Researcher: The target is a polymerase nucleotidyl transferase domain-containing protein: MIKPKKIKVIIKRISEKIQREYRPQKIILFGSYAWGKPGRYSDIDLFIIKKTKARHIDRSIEIRKILTKENGMVGLDPIVYTPDETDHRLRIGDDFIRKIMAKGMVLYG

The starting minibinder, of 83 residues, is: NKVKREARKEFLKVRKLAEKKGLKIYSMMELSDLLIDWADKTGRKELLEIFFSGGNPYSPEKLLKVLKAISEEEKEEFIKFLQ

Predicted starting complex, target first:
Amino acid sequence: MIKPKKIKVIIKRISEKIQREYRPQKIILFGSYAWGKPGRYSDIDLFIIKKTKARHIDRSIEIRKILTKENGMVGLDPIVYTPDETDHRLRIGDDFIRKIMAKGMVLYG
Amino acid sequence: NKVKREARKEFLKVRKLAEKKGLKIYSMMELSDLLIDWADKTGRKELLEIFFSGGNPYSPEKLLKVLKAISEEEKEEFIKFLQ
Repeated sequence: MIKPKKIKVIIKRISEKIQREYRPQKIILFGSYAWGKPGRYSDIDLFIIKKTKARHIDRSIEIRKILTKENGMVGLDPIVYTPDETDHRLRIGDDFIRKIMAKGMVLYG
Repeated sequence: NKVKREARKEFLKVRKLAEKKGLKIYSMMELSDLLIDWADKTGRKELLEIFFSGGNPYSPEKLLKVLKAISEEEKEEFIKFLQ
């Protein structure tokens, strides 16, 4: 279990590495570490907006490869959308994506 | 929570099917996201209604309901879509 002050340092390092190596347009922290009460094994939930032609399923793999050493003992749960995909999900009424965009903690962008 | 445990059981079955095709799905939330994308792109509005019927679309409850609503053949179609 990681103390709140230490988790902030880990999240900052994760964000900076994604910025350097993936170069996304935006990184948003959501879920328990942003607006909830994290438990003993809560994952770091990241919503990442990046213009890419990579398959949806391959994008999270790329993020996990970049961050193998940075997340320490904390699990990672990245979701990566293009700007167009984000707009589309908002249009079809994905209220969770809307919540992420409105109430998530913007780490970059 | 009994629903969360059942959802995880069904998730692990789908993860195993995906692994047989060389695909890795890392979490229930990721599976929910991939299923929403599949349902949207293949016109499965009835599945989208389950996800978007209020509350958190990415909850274990919604995932379980969708996984019980689709056949084994449809799960294979979903896996093929991911490829």

Where do they meet?

Modeller: All structures and binding changes here are computed, not measured. The binder's second helix lies against target His56, Ile57, Ser60, Asp77, Ile79 and Tyr81. Flanking binder residues reach target Arg55 and Arg64, and a patch formed by Arg89, Ile92, Asp94 and Phe96.

Researcher: Mutations are always in the binder, and each design is compared with the incumbent, the best so far. Does binding rise after M29A and D40W?

Modeller: No, it is predicted to fall sharply. Met29 rests against target Phe30, Asp77 and Ile79, and Asp40 hydrogen-bonds to target His88. Both are in the second helix, and with alanine and tryptophan there, no reliable binding arrangement emerges.

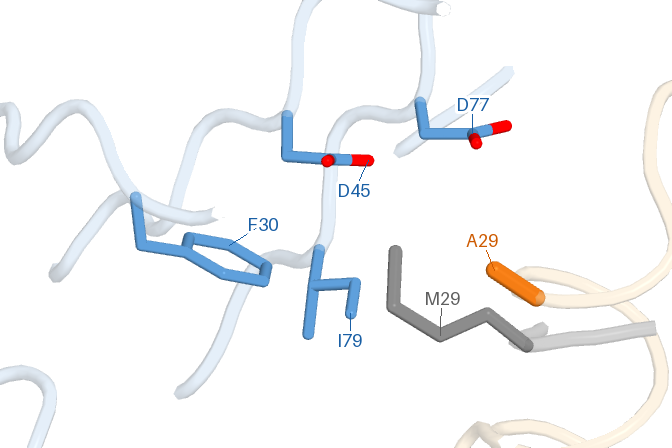
M29A near target Phe30, Asp77 and Ile79, with the old side chain gray, the new one orange and target residues blue. These views use one predicted model apiece and draw its polar contacts as dashes; some don't hold up in repeat predictions, and the text doesn't count them.

Researcher: How do L23D, Y26W, D37N and N56H look?

Modeller: Poor; predicted binding deteriorates greatly. In a binder loop, Asp23 gains a salt bridge to target Arg55 but puts charge against hydrophobic Ile57 and near Asp58, which may be costly. The other three change few contacts.

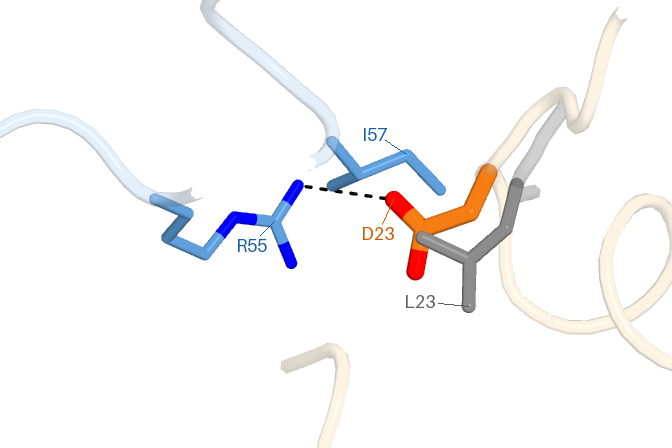
L23D beside target Arg55 and Ile57.

Researcher: What do Y26I and Y58F do?

Modeller: They weaken predicted binding. Ile26 still touches target Arg64. Phe58, in another loop, keeps target Phe96 and adds Ile79, but without a hydroxyl it gives up hydrogen bonds to target Arg89 and Asp94. Either mutation could be responsible.

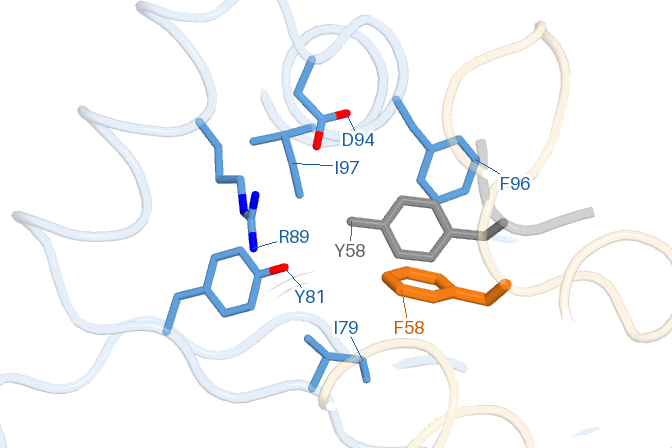
Y58F among target Ile79, Arg89, Asp94 and Phe96.

Researcher: Does binding rise after D33N and D37K?

Modeller: No, a steep fall is predicted, with no dependable placement of the binder. Asp33 hydrogen-bonds to target His56 and Tyr81 and pairs with Arg89. Removing its charge and adding a lysine one turn along probably suits that arginine badly.

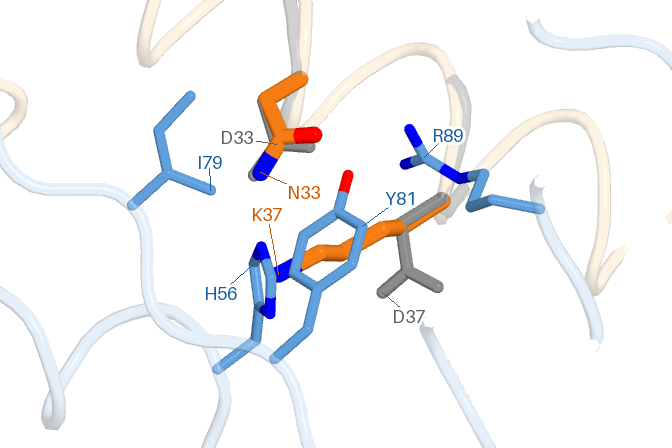
D33N and D37K, laid onto the earlier pose, near target His56, Tyr81 and Arg89.

Researcher: How do M29R and L34F look?

Modeller: Promising: predicted binding improves, and this becomes the incumbent. Arg29 keeps methionine's packing against target Ile79 and adds a salt bridge to Asp77. Phe34 offers target His56 and Ile57 a broader surface than leucine does. Both may help.

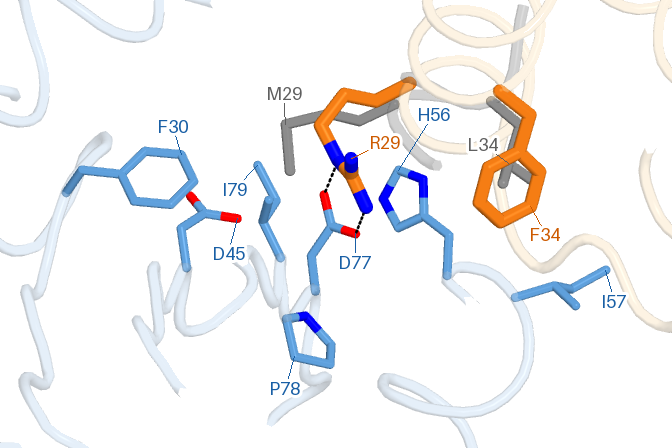
M29R and L34F with target His56, Ile57, Asp77 and Ile79.

Researcher: What do Y26F and D37E do?

Modeller: They strengthen predicted binding, and both are carried forward. Phe26 adds target Ile61 to its contact with Arg64. Asp37 only grazes target His56, whereas glutamate, one carbon longer, lies against it and forms a hydrogen bond.

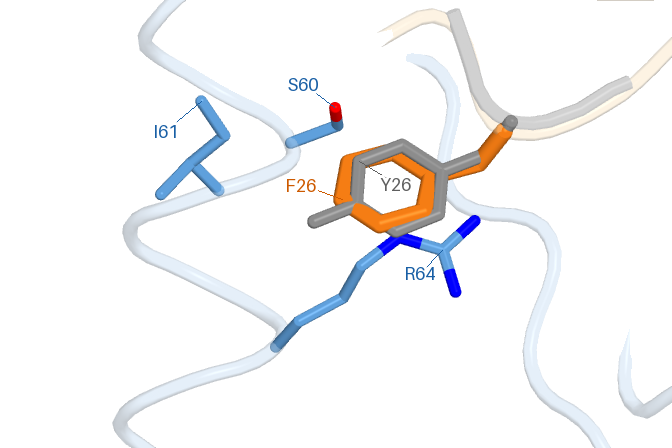
Y26F beside target Ile61 and Arg64.

Researcher: Does binding rise after M28Y and E30D?

Modeller: No, it drops heavily in the prediction. Neither residue at 28 makes lasting contact with the target. The shorter Asp30 loses glutamate's hydrogen bond to target Ser60 and sits near Asp77, where like charges may repel.

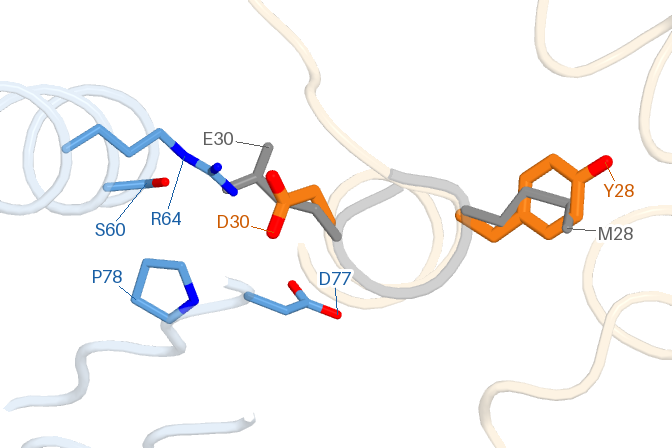
E30D and M28Y, with target Ser60, Arg64 and Asp77.

Researcher: How do S27Y and F52R look?

Modeller: Poor; modelled binding is much weaker. Tyr27 touches target Arg64, Leu76 and Asp77, but loses serine's hydrogen bond to Asp77. In the third helix, Arg52 trades phenylalanine's packing on target Ile92 and Asp94 for a hydrogen bond to the Ile92 backbone. The new contacts apparently fail to compensate.

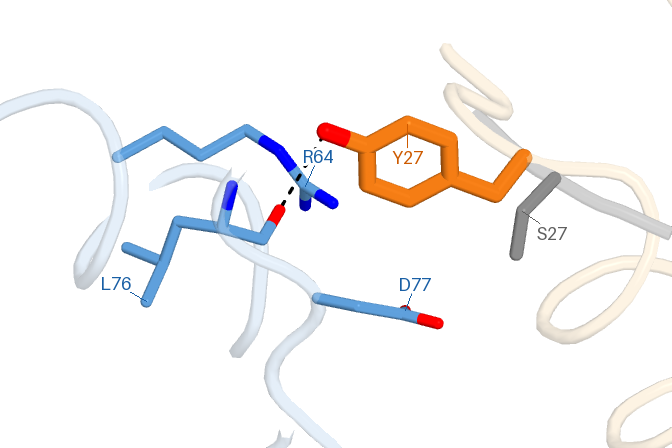
S27Y near target Arg64, Leu76 and Asp77.

Researcher: What do E30D and Y58F do?

Modeller: Nothing notable; predicted binding holds steady, and the incumbent stays. This time Asp30 keeps the bond to target Ser60 and pairs with Arg64, while binder Arg29 reaches target Asp45. Phe58 again exchanges hydrogen bonds for contact with target Ile79. Gains and losses seem to balance.

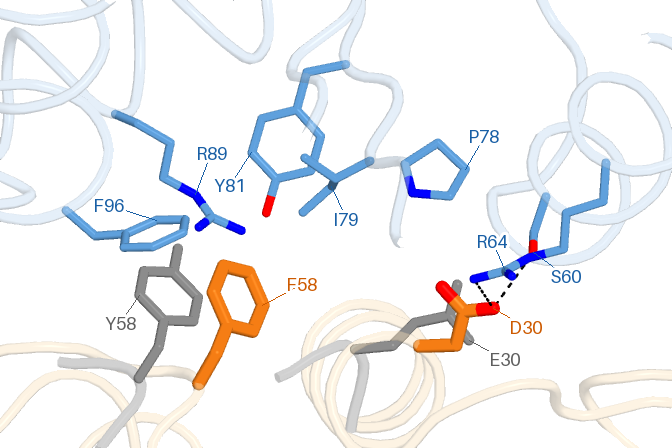
Y58F and E30D with target Ser60, Arg64, Ile79 and Phe96.

Researcher: Does binding rise after F26T and R29A?

Modeller: No, the predicted loss is large, and the binder has no convincing position. The mutations remove the ring against target Ile61 and Arg64 and the salt bridge to Asp77. Both designs with Ala29 behave this way, suggesting that the position needs a long side chain.

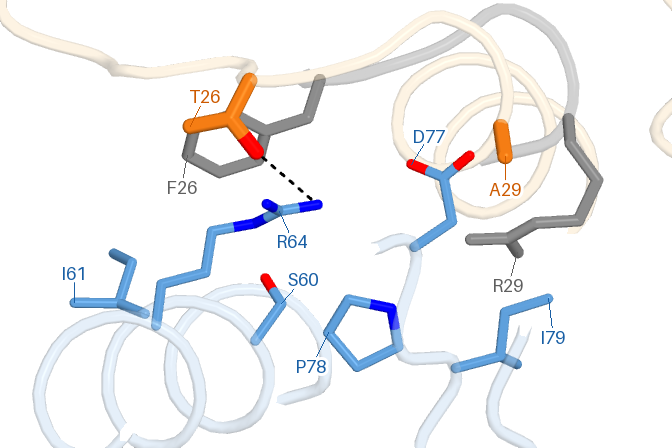
F26T and R29A near target Ile61, Arg64, Asp77 and Ile79.

Researcher: How do F52P and Y58R look?

Modeller: Poor; expected binding deteriorates. Pro52 lets go of target Ile92 and Asp94, and proline can disturb a helix. Arg58 forms a salt bridge with target Asp94, but also brings positive charge close to Arg89.

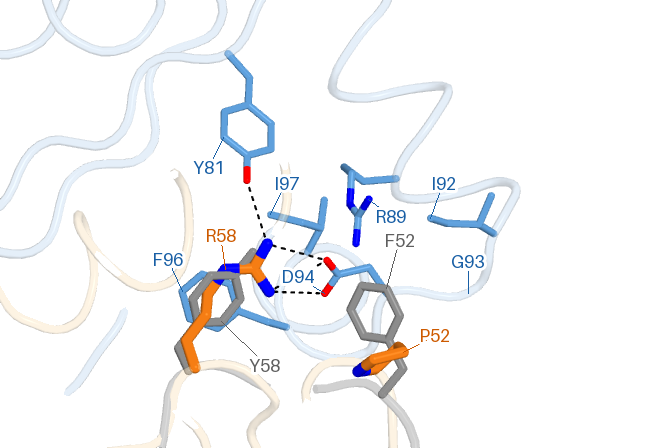
Y58R and F52P near target Arg89, Ile92, Asp94 and Phe96.

Researcher: What do F26L and F34Y do?

Modeller: They weaken predicted binding. Leu26 keeps target Arg64 but no longer reaches Ile61. Tyr34 meets the same residues as phenylalanine, though binder Leu82 slips off target Ile57. Reduced hydrophobic packing may explain the decline.

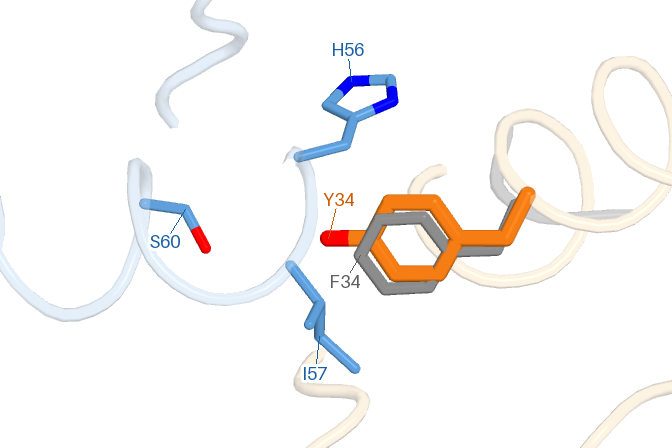
F34Y beside target His56, Ile57 and Ser60.

Researcher: Does binding rise after F34W, E37D, F52E and Q83G?

Modeller: No, it stays flat in the prediction, so none is kept. The binder shifts: Trp34 extends to target Ser60, Asp37 bonds to the His56 backbone, and Glu52 pairs with Arg89. In exchange, Gly83 loses a backbone bond to target Arg55, and binder Leu23 and Phe26 leave target Ile57 and Ile61.

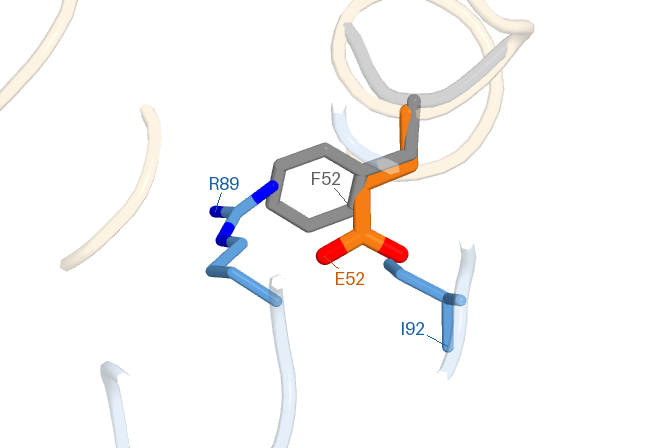
F52E near target Arg89 and Ile92, with the old binder laid onto the new pose.

Researcher: How do F26N and E37D look?

Modeller: Poor; computed binding declines. Asp37 still bonds to target His56 and gains a salt bridge to Arg89, but no longer packs against the histidine. Small, polar Asn26 loses target Ile61, plausibly the greater cost.

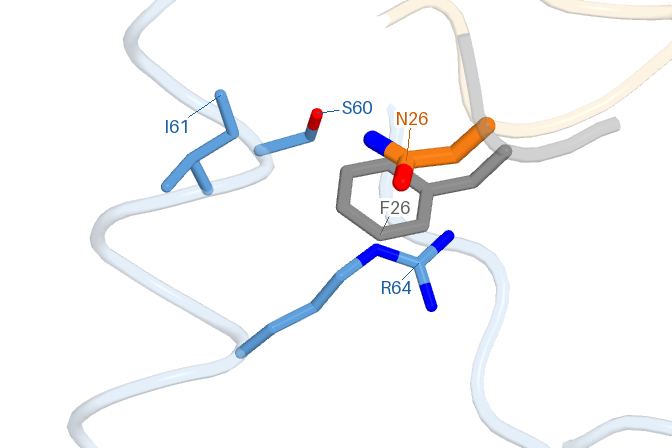
F26N beside target Ile61 and Arg64.

Researcher: What do L23R and F52A do?

Modeller: They greatly weaken predicted binding. Arg23 gives up leucine's packing on target Ile57, pairing with Asp58 but approaching positive Arg55. Ala52 is too short to hold the target, and binder Asp33 loses target Tyr81 and Arg89.

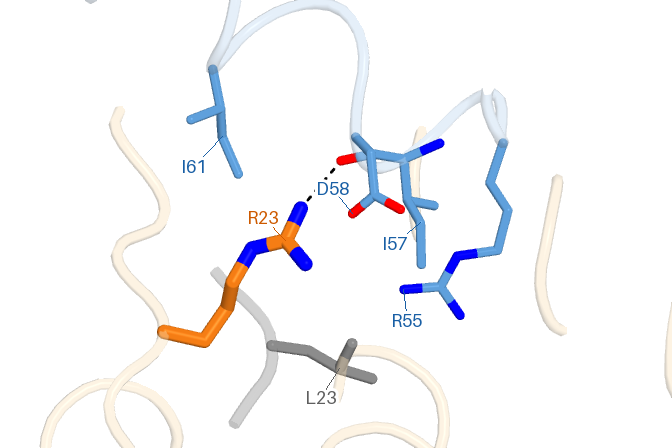
L23R among target Arg55, Ile57 and Asp58.

Researcher: Does binding rise after S27N, F34L, F52H and L82I?

Modeller: No, it is predicted to fall a long way. Leu34 still meets target His56 and Ile57, but Asn27 loses the hydrogen bond to target Asp77, His52 only brushes Asp94, and Ile82 scarcely reaches Arg55 and Ile57. Several footholds loosen together.

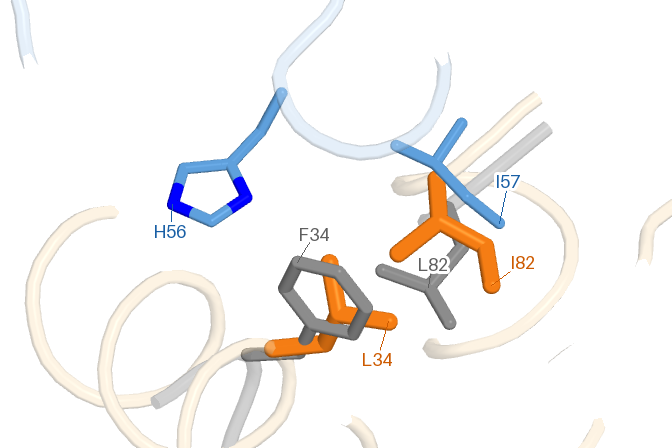
F34L and L82I near target His56 and Ile57.

Researcher: How do E37M and F52L look?

Modeller: Poor; predicted binding worsens. Leu52 preserves the contacts with target Ile92 and Asp94. Met37 lies against target His56 without glutamate's hydrogen bond, and binder Asp33 loses its own bond to that histidine, which suggests His56 prefers polar partners here.

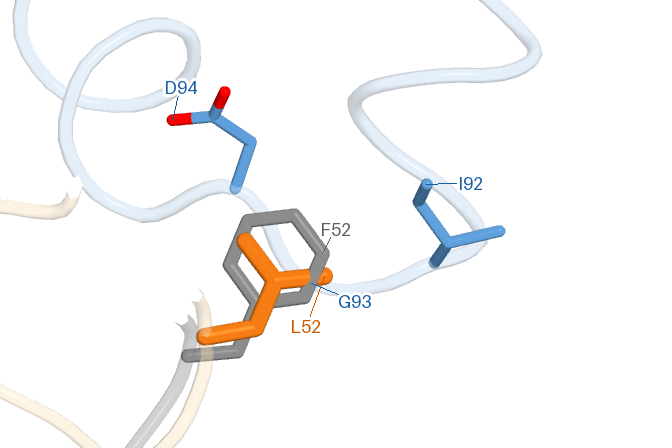
F52L beside target Ile92 and Asp94.

Researcher: What do E30D, F52N, G54K and Y58F do?

Modeller: They strengthen predicted binding, giving a new incumbent. Asp30 engages target Ser60 and Arg64, and Phe58 rests on target Ile79 and Phe96. That pair alone makes little difference, so the gain appears to depend on adding the other two. Asn52 hydrogen-bonds to target Arg89, perhaps replacing the bond from Tyr58, while Lys54 just skims target Asp95.

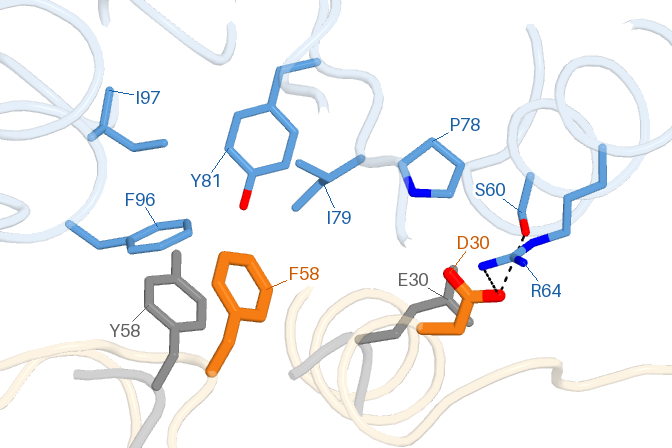
Y58F and E30D with target Ser60, Arg64, Ile79 and Phe96.

Researcher: Does binding rise after D33S and L82M?

Modeller: No, it falls in the prediction. Ser33 keeps the hydrogen bond to target His56 but lacks aspartate's packing and charge. Met82, near the binder's end, preserves leucine's contacts with target Arg55 and Ile57, so position 33 is the likelier cause.

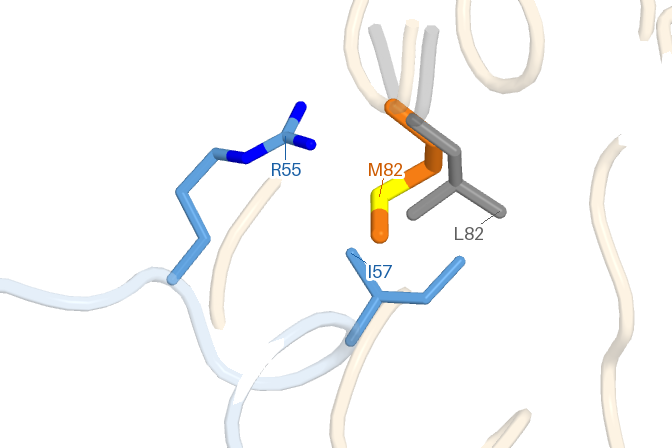
L82M beside target Arg55 and Ile57.

Researcher: Which design is best overall?

Modeller: The one carrying Y26F, M29R, E30D, L34F, D37E, F52N, G54K and Y58F. It is predicted to bind far better than the start, with a confidently modelled interface: NKVKREARKEFLKVRKLAEKKGLKIFSMRDLSDFLIEWADKTGRKELLEIFNSKGNPFSPEKLLKVLKAISEEEKEEFIKFLQ

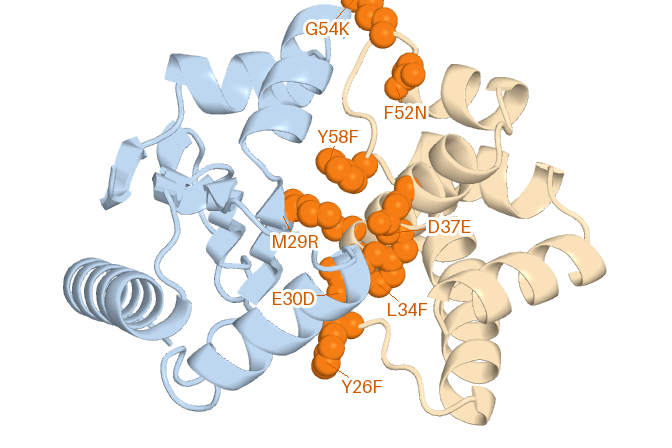
The final complex, with the target pale blue, the binder pale orange and side chains that differ from the start as orange spheres.

Researcher: What does this target want from a binder?

Modeller: Since the mutations come in groups, single preferences are inferences. The predictions favor arginine at binder position 29, facing target Asp45 and Asp77, and a small hydrogen-bonding serine at 27. They favor acids along the second helix: at 30 for target Ser60 and Arg64, and at 33 and 37 for His56.

Phenylalanine suits position 26 against target Arg64, 34 against His56 and Ile57, and 58 against Ile79 and Phe96. Leucines at 23 and 82 suit the surface near target Ile57. Position 52 can give up its ring, apparently when a polar replacement engages target Arg89.

The predictions discourage alanine at 29, removing the acid at 33, charge at 23, replacing Phe26, and positive side chains near target Arg89. A new salt bridge is no guarantee of better predicted binding when it costs packing or brings like charges together.